# Fitting an antibody Fv to a helical site on a Chloroflexota transcriptional regulator

This site mixes aromatic and aliphatic side chains with acidic and basic ones on a mostly helical surface. A binder has to cover the hydrophobic groups while leaving each nearby charge either a polar partner or access to water. The target is a transcriptional regulator from a Chloroflexota bacterium, possibly a single domain of it, and the binder is an antibody Fv.

Target sequence: MRRPAYNRTDFDHFARVLIGRWEFAVELQARWESFDGEQHAVLTEDWPVNNDIHQNLADYVAGHELTEDQEAQWSKLNKLVAEHTEALRKMGYRVRIPKVGKERAVA

Starting Fv: VH: EVQLVESGGGLVQPGGSLRLSCAASGFTLSYYPMHWVRQAPGKGLEWVAYIYAFFNKKDYADSVKGRFTISADTSKNTAYLQMNSLRAEDTAVYYCARKLDEDYAFPAAGFEYWGQGTLVTVSS VL: DIQMTQSPSSLSASVGDRVTITCRASQDIFSFLAWYQQKPGKAPKLLIYSADTLQSGVPSRFSGSGSGTDFTLTISSLQPEDFATYYCQQGFGIRRTFGQGTKVEIK

Here is the predicted structure of the unmutated complex.
Amino acid sequence: MRRPAYNRTDFDHFARVLIGRWEFAVELQARWESFDGEQHAVLTEDWPVNNDIHQNLADYVAGHELTEDQEAQWSKLNKLVAEHTEALRKMGYRVRIPKVGKERAVA
Amino acid sequence: EVQLVESGGGLVQPGGSLRLSCAASGFTLSYYPMHWVRQAPGKGLEWVAYIYAFFNKKDYADSVKGRFTISADTSKNTAYLQMNSLRAEDTAVYYCARKLDEDYAFPAAGFEYWGQGTLVTVSS
Amino acid sequence: DIQMTQSPSSLSASVGDRVTITCRASQDIFSFLAWYQQKPGKAPKLLIYSADTLQSGVPSRFSGSGSGTDFTLTISSLQPEDFATYYCQQGFGIRRTFGQGTKVEIK
Repeated sequence: MRRPAYNRTDFDHFARVLIGRWEFAVELQARWESFDGEQHAVLTEDWPVNNDIHQNLADYVAGHELTEDQEAQWSKLNKLVAEHTEALRKMGYRVRIPKVGKERAVA
Repeated sequence: EVQLVESGGGLVQPGGSLRLSCAASGFTLSYYPMHWVRQAPGKGLEWVAYIYAFFNKKDYADSVKGRFTISADTSKNTAYLQMNSLRAEDTAVYYCARKLDEDYAFPAAGFEYWGQGTLVTVSS
Repeated sequence: DIQMTQSPSSLSASVGDRVTITCRASQDIFSFLAWYQQKPGKAPKLLIYSADTLQSGVPSRFSGSGSGTDFTLTISSLQPEDFATYYCQQGFGIRRTFGQGTKVEIK
């Protein structure tokens, strides 16, 4: 389910949320083999929510000038994503990289 | 100041229904997973359900699945627990709870905020 | 679900005693463990989160330790207001589970 366009408060809140969820998933990597299949399913099943958050943050960035704090959070998120997407995909996370800029046309 | 206020408890016969409310103030309810936790008289704490209203995500404990429905009205900043087909073992004080602010990064932090609780008694 | 086993179920202690309560998780929960105090007729009160981090306003005689599956709550010098029931709670997944509780009684 797509969310309405983010305002500033939404961006500030969900940037922090998404960074935390990436950091948590990265932490799980070291211990992934110690979890059973049920735990793997529970941990990965909600990741599409995070893809939606990521897309909405990207849409906000495309349409707004960011504050200093927002720039720092956006940069931190992009670094986590660049460094860890392949590893999370191997763990079973359905990671989708958002379309940047105005490339939201139906295709 | 964050506050949670439960209401809607009462006496009901087995097979009956009740709807509990958790009215939130001091924060946007839909931004946080909101949880229901219950405690039967003289017993421990039991997690019941959660709703993450912004994303329309919810889940239930096996003991209530199929009988209880969690929902939220974001315009009223309130979460609800609809309890149907009530049984004697559902008798408990029901609390709503929310996680710590500092724990944005983790989906599963401790509950800093609790309401006062509302008593549900299921008895003939 | 992750099972949480507390030990002991109850204990009797005197003011000034050192009290230790343990909690074991059925699987690795890293440090996602909280401790609560509950007095009759009241909602639970958060004491410790992330296994070892003291919540604001909680006296320093309370401490937590552990990671993985084995966790400990310690009260270094029991005070009259500490007679209560204590619960651990895993916070690793969104579906939370609690230990069965430990009642601390005055001797």

All structures and outcomes here are computed predictions, with no experimental check. Binder residues carry HC for the heavy chain or LC for the light chain, and residues without either label belong to the target. Numbering is sequential along each chain and follows no antibody scheme. Each step is compared with the baseline, the best design up to that point.

## 1. HC p.Tyr31Arg + HC p.Tyr52Lys

The HC p.Tyr31Arg + HC p.Tyr52Lys variant is predicted to bind the target worse. In the starting design, HC Tyr31 in CDR-H1 lies against target Thr9, Asp10, His13 and Phe14, with a hydrogen bond to Asp10 and a backbone hydrogen bond to His13. HC Tyr52 in CDR-H2 hydrogen-bonds to target Arg21.

With two flexible cations replacing the rings, the Fv cannot be placed reliably. Lost ring packing and a lysine near target Arg21 are both plausible causes, but this step cannot separate them. The starting design remains the baseline.

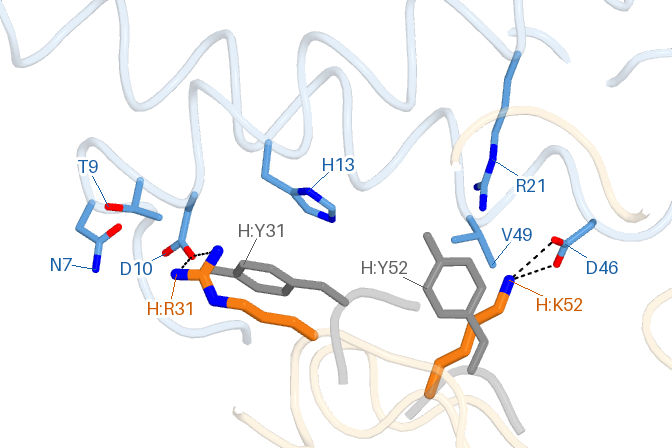
HC p.Tyr31Arg + HC p.Tyr52Lys, with old side chains in gray, new ones in orange, and target residues including Asp10, His13 and Arg21 in blue. In every panel, a dashed line is a polar contact in that particular model; a bond that most other predictions lack is treated as absent in the text.

## 2. HC p.Gly110Ala + LC p.Phe32Tyr

Variant HC p.Gly110Ala + LC p.Phe32Tyr gives a predicted affinity gain. LC Phe32 in CDR-L1 rests against target Phe24. Tyrosine keeps that contact and adds a hydrogen bond to target Glu27, so one side chain serves both an aromatic and an acidic neighbour. HC position 110 in CDR-H3 has no consistent contact as either glycine or alanine.

Elsewhere, HC Phe55 gains contact with target Arg3, while HC Phe106 loses Phe24 and LC Phe92 loses Gln39. The new hydrogen bond is an attractive explanation, but alanine could also help by restricting the loop. Both edits enter the baseline.

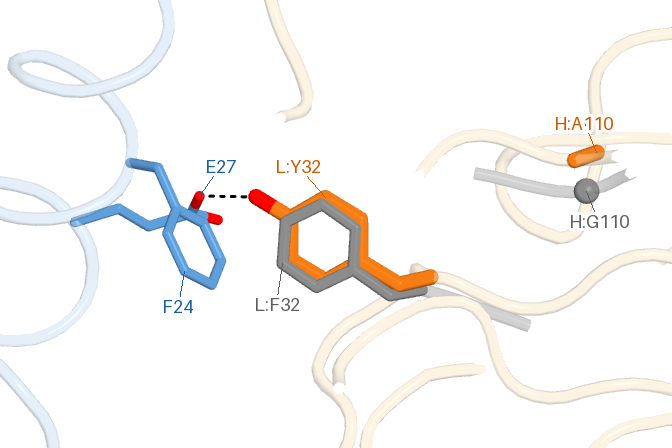
HC p.Gly110Ala + LC p.Phe32Tyr, shown with target Phe24 and Glu27.

## 3. HC p.Tyr31Arg

On its own, HC p.Tyr31Arg greatly weakens predicted affinity for the target. The baseline tyrosine covers target Thr9, Asp10, His13 and Phe14 and hydrogen-bonds to both the side chain and the backbone of Asp10. Arginine could in principle pair with that aspartate, yet no dependable binding geometry emerges. Opposite charge appears to be a poor substitute for the fit of the phenol ring, and the edit is dropped.

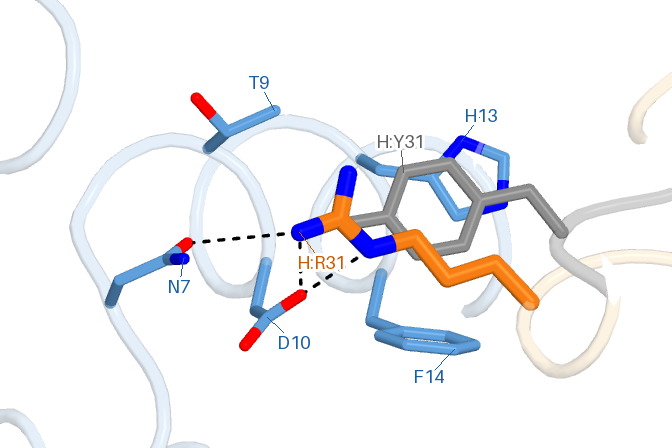
HC p.Tyr31Arg beside target Thr9, Asp10, His13 and Phe14.

## 4. HC p.Ala105Ser

If you make HC p.Ala105Ser in this binder, predicted binding to the target goes down. HC Ala105 in CDR-H3 only grazes target Gly20. Serine brushes Gly20, Arg21 and Phe24 without forming a hydrogen bond to any of them. Its hydroxyl may give up water without gaining a partner, although such faint contacts leave the cause uncertain. Alanine stays.

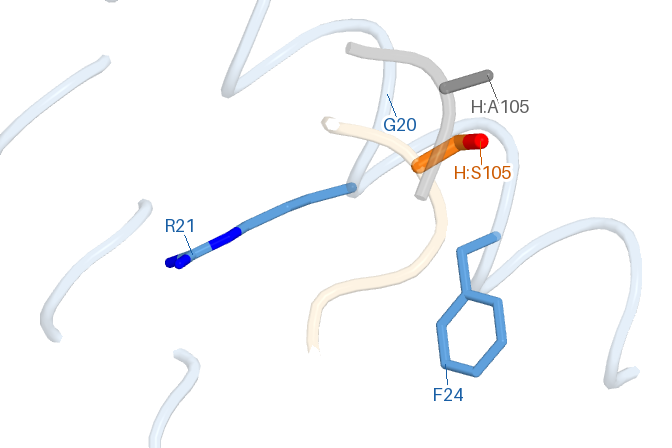
HC p.Ala105Ser with target Gly20, Arg21 and Phe24.

## 5. HC p.Tyr31Phe + LC p.Phe30Tyr

The HC p.Tyr31Phe + LC p.Phe30Tyr variant is predicted to bind the target far worse. One edit removes the hydroxyl from HC Tyr31, the hydrogen-bonding partner of target Asp10. The other adds a hydroxyl to LC Phe30 in CDR-L1, which sits among target Glu27, Leu28, Arg31 and Phe35.

The modelled complex is too uncertain to show new contacts. A lost bond at the first site, crowding at the second, or both could be responsible. Neither edit is kept.

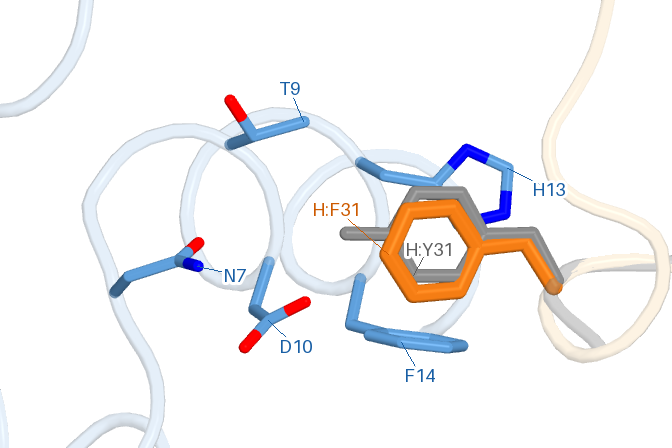
HC p.Tyr31Phe, with the variant laid onto the earlier design's pose, near target Thr9, Asp10, His13 and Phe14.

## 6. HC p.Tyr31Val

Variant HC p.Tyr31Val gives a large predicted affinity loss. Valine is short and branched, with neither the reach of tyrosine across target His13 and Phe14 nor a hydroxyl for Asp10. The Fv no longer settles into a trustworthy position, which suggests that hydrophobicity alone is not enough here. The baseline is unchanged.

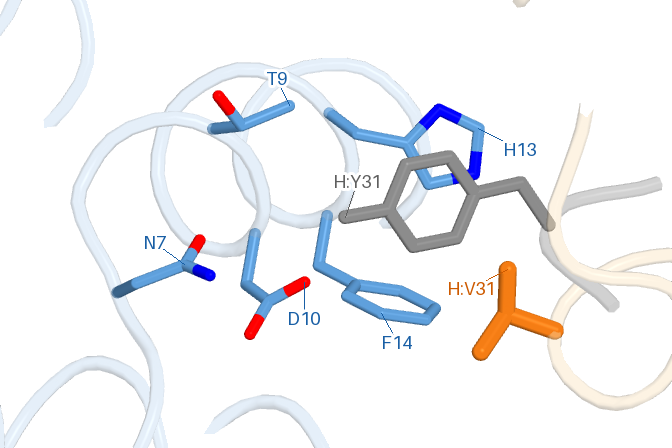
HC p.Tyr31Val alongside target Thr9, Asp10, His13 and Phe14.

## 7. HC p.Phe54Tyr

HC p.Phe54Tyr leaves predicted affinity for the target about as it is. HC Phe54 in CDR-H2 nestles against target Arg3, Tyr6, Asp10 and Phe14, where a loop meets a helix, and makes a backbone hydrogen bond to Arg3. Tyrosine retains only the Phe14 contact, and HC Tyr104 loses touch with target His13.

These losses do not account for an even result, though keeping an aromatic ring against Phe14 may be what matters most. The baseline retains phenylalanine.

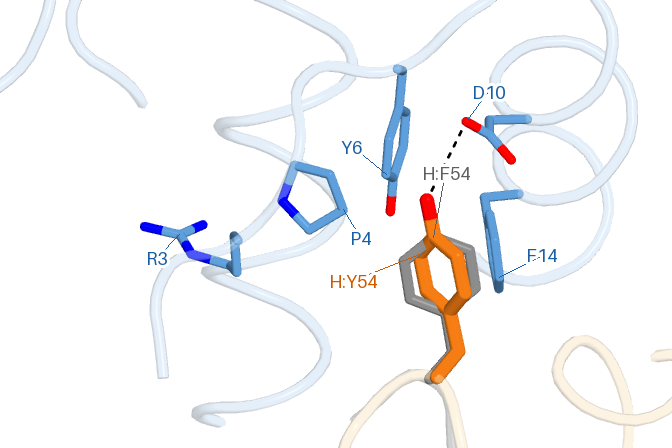
HC p.Phe54Tyr with target Arg3, Pro4, Tyr6, Asp10 and Phe14.

## 8. LC p.Asp28Glu

If you make LC p.Asp28Glu, predicted binding to the target goes down sharply. LC Asp28 in CDR-L1 forms a salt bridge with target Arg31. Glutamate preserves the charge, but the variant has no well-defined placement on the target. The extra methylene may misplace the carboxylate or disturb the loop, so even a conservative edit can be costly. Aspartate stays.

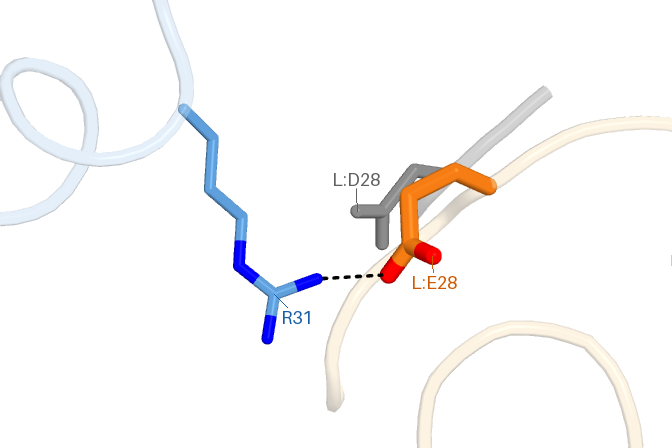
LC p.Asp28Glu next to target Arg31.

## 9. HC p.Phe54Leu

The HC p.Phe54Leu variant is predicted to bind the target much worse. The baseline ring meets target Arg3, Tyr6, Asp10 and Phe14, whereas the leucine variant yields no reliable complex. Since tyrosine is tolerated here in step 7, the likely requirement is a broad, flat aromatic face, which leucine lacks. The edit is discarded.

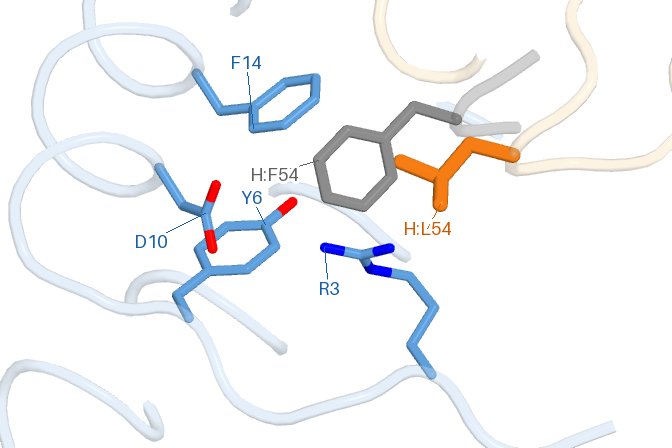
HC p.Phe54Leu among target Arg3, Tyr6, Asp10 and Phe14.

## 10. HC p.Phe54Trp

Variant HC p.Phe54Trp gives a large predicted affinity gain. Tryptophan lies against target Asp10 and Phe14. The contacts that phenylalanine makes with Arg3 and Tyr6 are not seen in this comparison, and HC Phe55 also loses Arg3.

The contacts alone therefore do not explain the gain. One reading that fits tyrosine and leucine as well is that the site needs an aromatic face, and the larger indole covers it more fully. HC Trp54 joins the baseline.

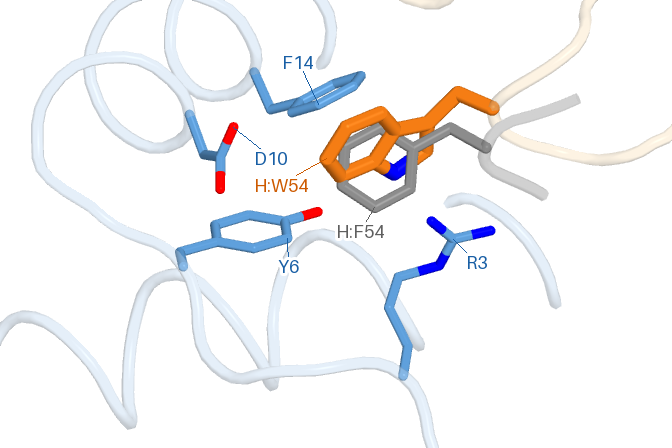
HC p.Phe54Trp among target Arg3, Tyr6, Asp10 and Phe14.

## 11. HC p.Phe106Gly

HC p.Phe106Gly leaves predicted affinity for the target roughly unchanged. In the current baseline, HC Phe106 in CDR-H3 again touches target Phe24, and glycine gives up that contact. The ring seems dispensable, perhaps because LC Tyr32 and LC Phe92 also cover Phe24. The edit is not carried forward.

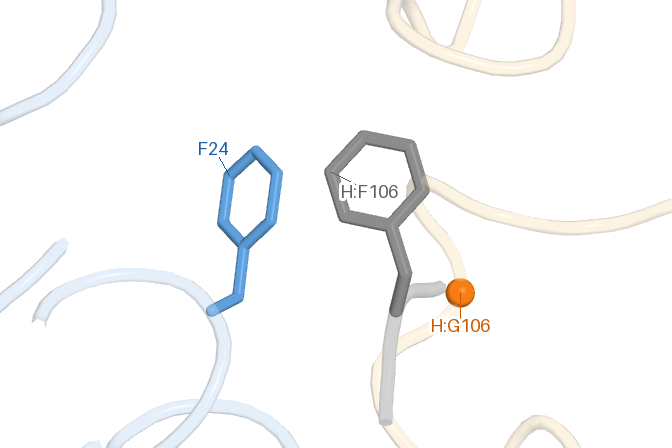
HC p.Phe106Gly with target Phe24.

## 12. HC p.Tyr31Gln + HC p.Ala105Tyr

If you make HC p.Tyr31Gln + HC p.Ala105Tyr, predicted binding to the target falls steeply. HC Gln31 keeps a hydrogen bond to target Asp10, the backbone bond to His13, and contact with His13 and Phe14. It loses the packing against Thr9 and Asp10 and the bond to the Asp10 backbone. HC Tyr105 leans on target Phe24, where alanine only skims Gly20, Arg21, Glu23 and Phe24.

HC Lys57 gains contact with target Val49, but the light chain loosens. LC Gln27 loses its hydrogen bond to Gln39, LC Asp28 its packing against Arg31, and LC Phe30 its contact with Glu27. Either edit could be shifting the Fv, and both are dropped.

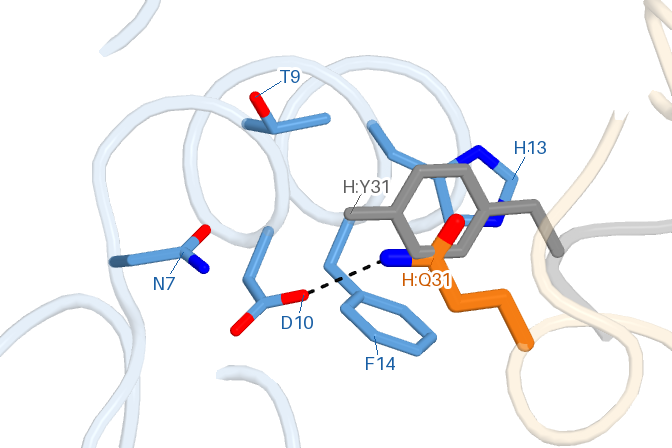
HC p.Tyr31Gln near target Thr9, Asp10, His13 and Phe14.

## 13. HC p.Tyr32Asn + LC p.Phe92Met

The HC p.Tyr32Asn + LC p.Phe92Met variant is predicted to bind the target worse. HC Tyr32 in CDR-H1 rests on target His13, while the shorter asparagine makes no lasting contact. In CDR-L3, LC Met92 reaches the same target residues as phenylalanine (Phe24, Leu28 and Phe35), although LC Phe30 loses Phe35.

Less cover on His13 is a plausible cost, but methionine may also fit its patch less well. The baseline keeps both rings.

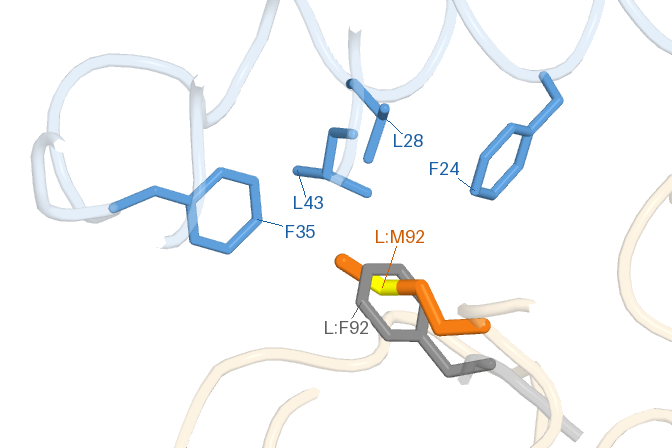
LC p.Phe92Met with target Phe24, Leu28, Phe35 and Leu43.

## 14. HC p.Tyr52Asn

Variant HC p.Tyr52Asn gives a large predicted affinity loss. In this baseline, HC Tyr52 has only glancing contact with target His13, Phe14, Val17 and Arg21, and asparagine has none that persists. The loss is greater than those contacts suggest. The ring may fill space at the interface or brace neighbouring binder side chains. Tyrosine is retained.

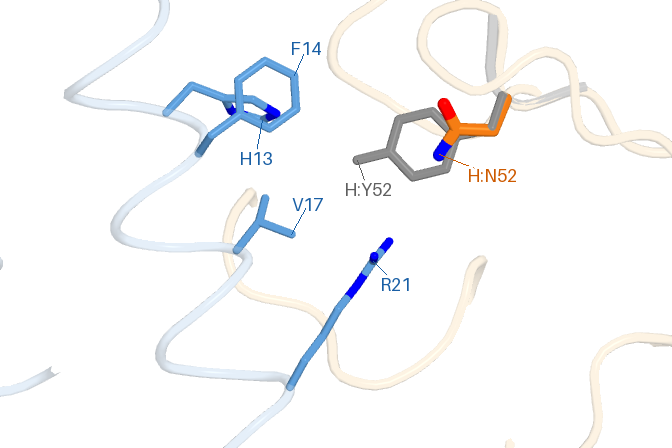
HC p.Tyr52Asn with target His13, Phe14, Val17 and Arg21.

## 15. LC p.Phe30Leu

LC p.Phe30Leu improves predicted affinity for the target. Leucine keeps the contacts with target Glu27, Leu28 and Arg31 and gives up Phe35, which LC Asp28 now reaches. A smaller hydrophobic side chain may let CDR-L1 sit more comfortably on the helix. The same substitution is costly at HC position 54, so its value depends on the surroundings. LC Leu30 joins the baseline.

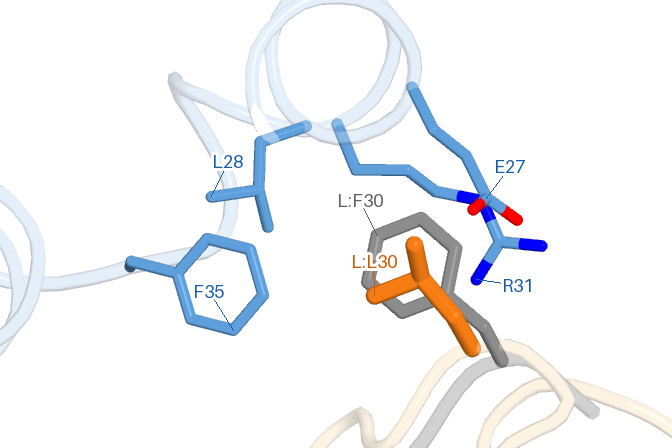
LC p.Phe30Leu beside target Glu27, Leu28, Arg31 and Phe35.

## 16. HC p.Trp54Leu + LC p.Asp28Tyr

If you make HC p.Trp54Leu + LC p.Asp28Tyr, predicted binding to the target goes far down. In this baseline, HC Trp54 contacts target Arg3, Tyr6, Asp10 and Phe14 and has a backbone hydrogen bond to Arg3. Leucine reaches only Phe14. LC Tyr28 still lies against target Arg31 but lacks the aspartate's salt bridge and its contact with Phe35.

HC Tyr31 also loses Thr9 and its bond to the Asp10 backbone, and LC Leu30 loses target Leu28. Steps 8 and 9 suggest that both edited positions are sensitive, though their shares of this loss are unknown. Neither edit is kept.

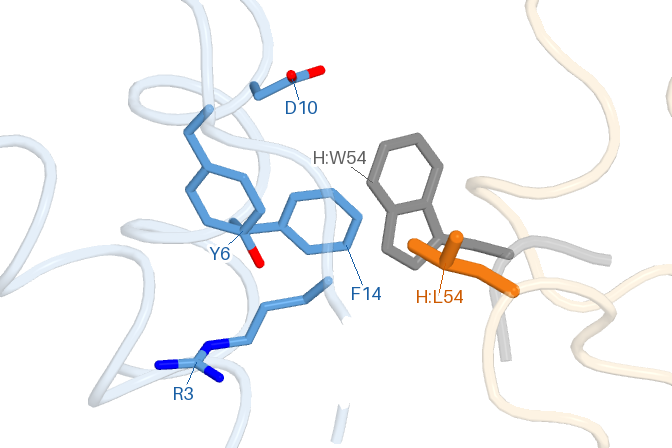
HC p.Trp54Leu with target Arg3, Tyr6, Asp10 and Phe14.

## The resulting design

The best design is the baseline from step 15, which carries HC p.Phe54Trp + HC p.Gly110Ala + LC p.Phe30Leu + LC p.Phe32Tyr. It is predicted to bind far better than the starting Fv, and its interface is modelled with confidence.

Final Fv: VH: EVQLVESGGGLVQPGGSLRLSCAASGFTLSYYPMHWVRQAPGKGLEWVAYIYAWFNKKDYADSVKGRFTISADTSKNTAYLQMNSLRAEDTAVYYCARKLDEDYAFPAAAFEYWGQGTLVTVSS VL: DIQMTQSPSSLSASVGDRVTITCRASQDILSYLAWYQQKPGKAPKLLIYSADTLQSGVPSRFSGSGSGTDFTLTISSLQPEDFATYYCQQGFGIRRTFGQGTKVEIK

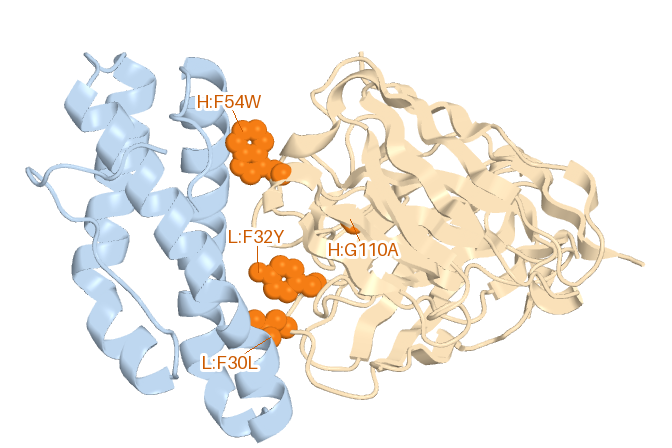
The whole final complex, with the target in pale blue, the binder in pale orange, and side chains that differ from the start as orange spheres.

## What this target wants from a binder

Around target Asp10, His13 and Phe14, the predictions favor aromatic side chains from the heavy chain. HC Tyr31 supplies both ring packing and hydrogen bonding. HC position 54 does best with tryptophan, ahead of phenylalanine and tyrosine. HC Tyr52 matters despite its light contacts, and HC Tyr32 may matter too. HC Phe55, HC Tyr104 and the salt bridge from HC Lys57 to target Asp46 extend this surface, but no edit tests them.

From target Phe24 to Phe35, the predictions favor compact packing with well-placed polar partners from the light chain. That means LC Asp28 for Arg31, LC Leu30 against target Leu28, and LC Phe92 on the hydrophobic patch. LC Tyr32 bridges Phe24 and Glu27, although its benefit is seen only together with HC Ala110.

The predictions argue against replacing HC Tyr31, putting leucine at HC position 54, shrinking HC Tyr52 to asparagine, lengthening LC Asp28, or placing serine at HC position 105. By contrast, HC Phe106 can lose its ring at little predicted cost.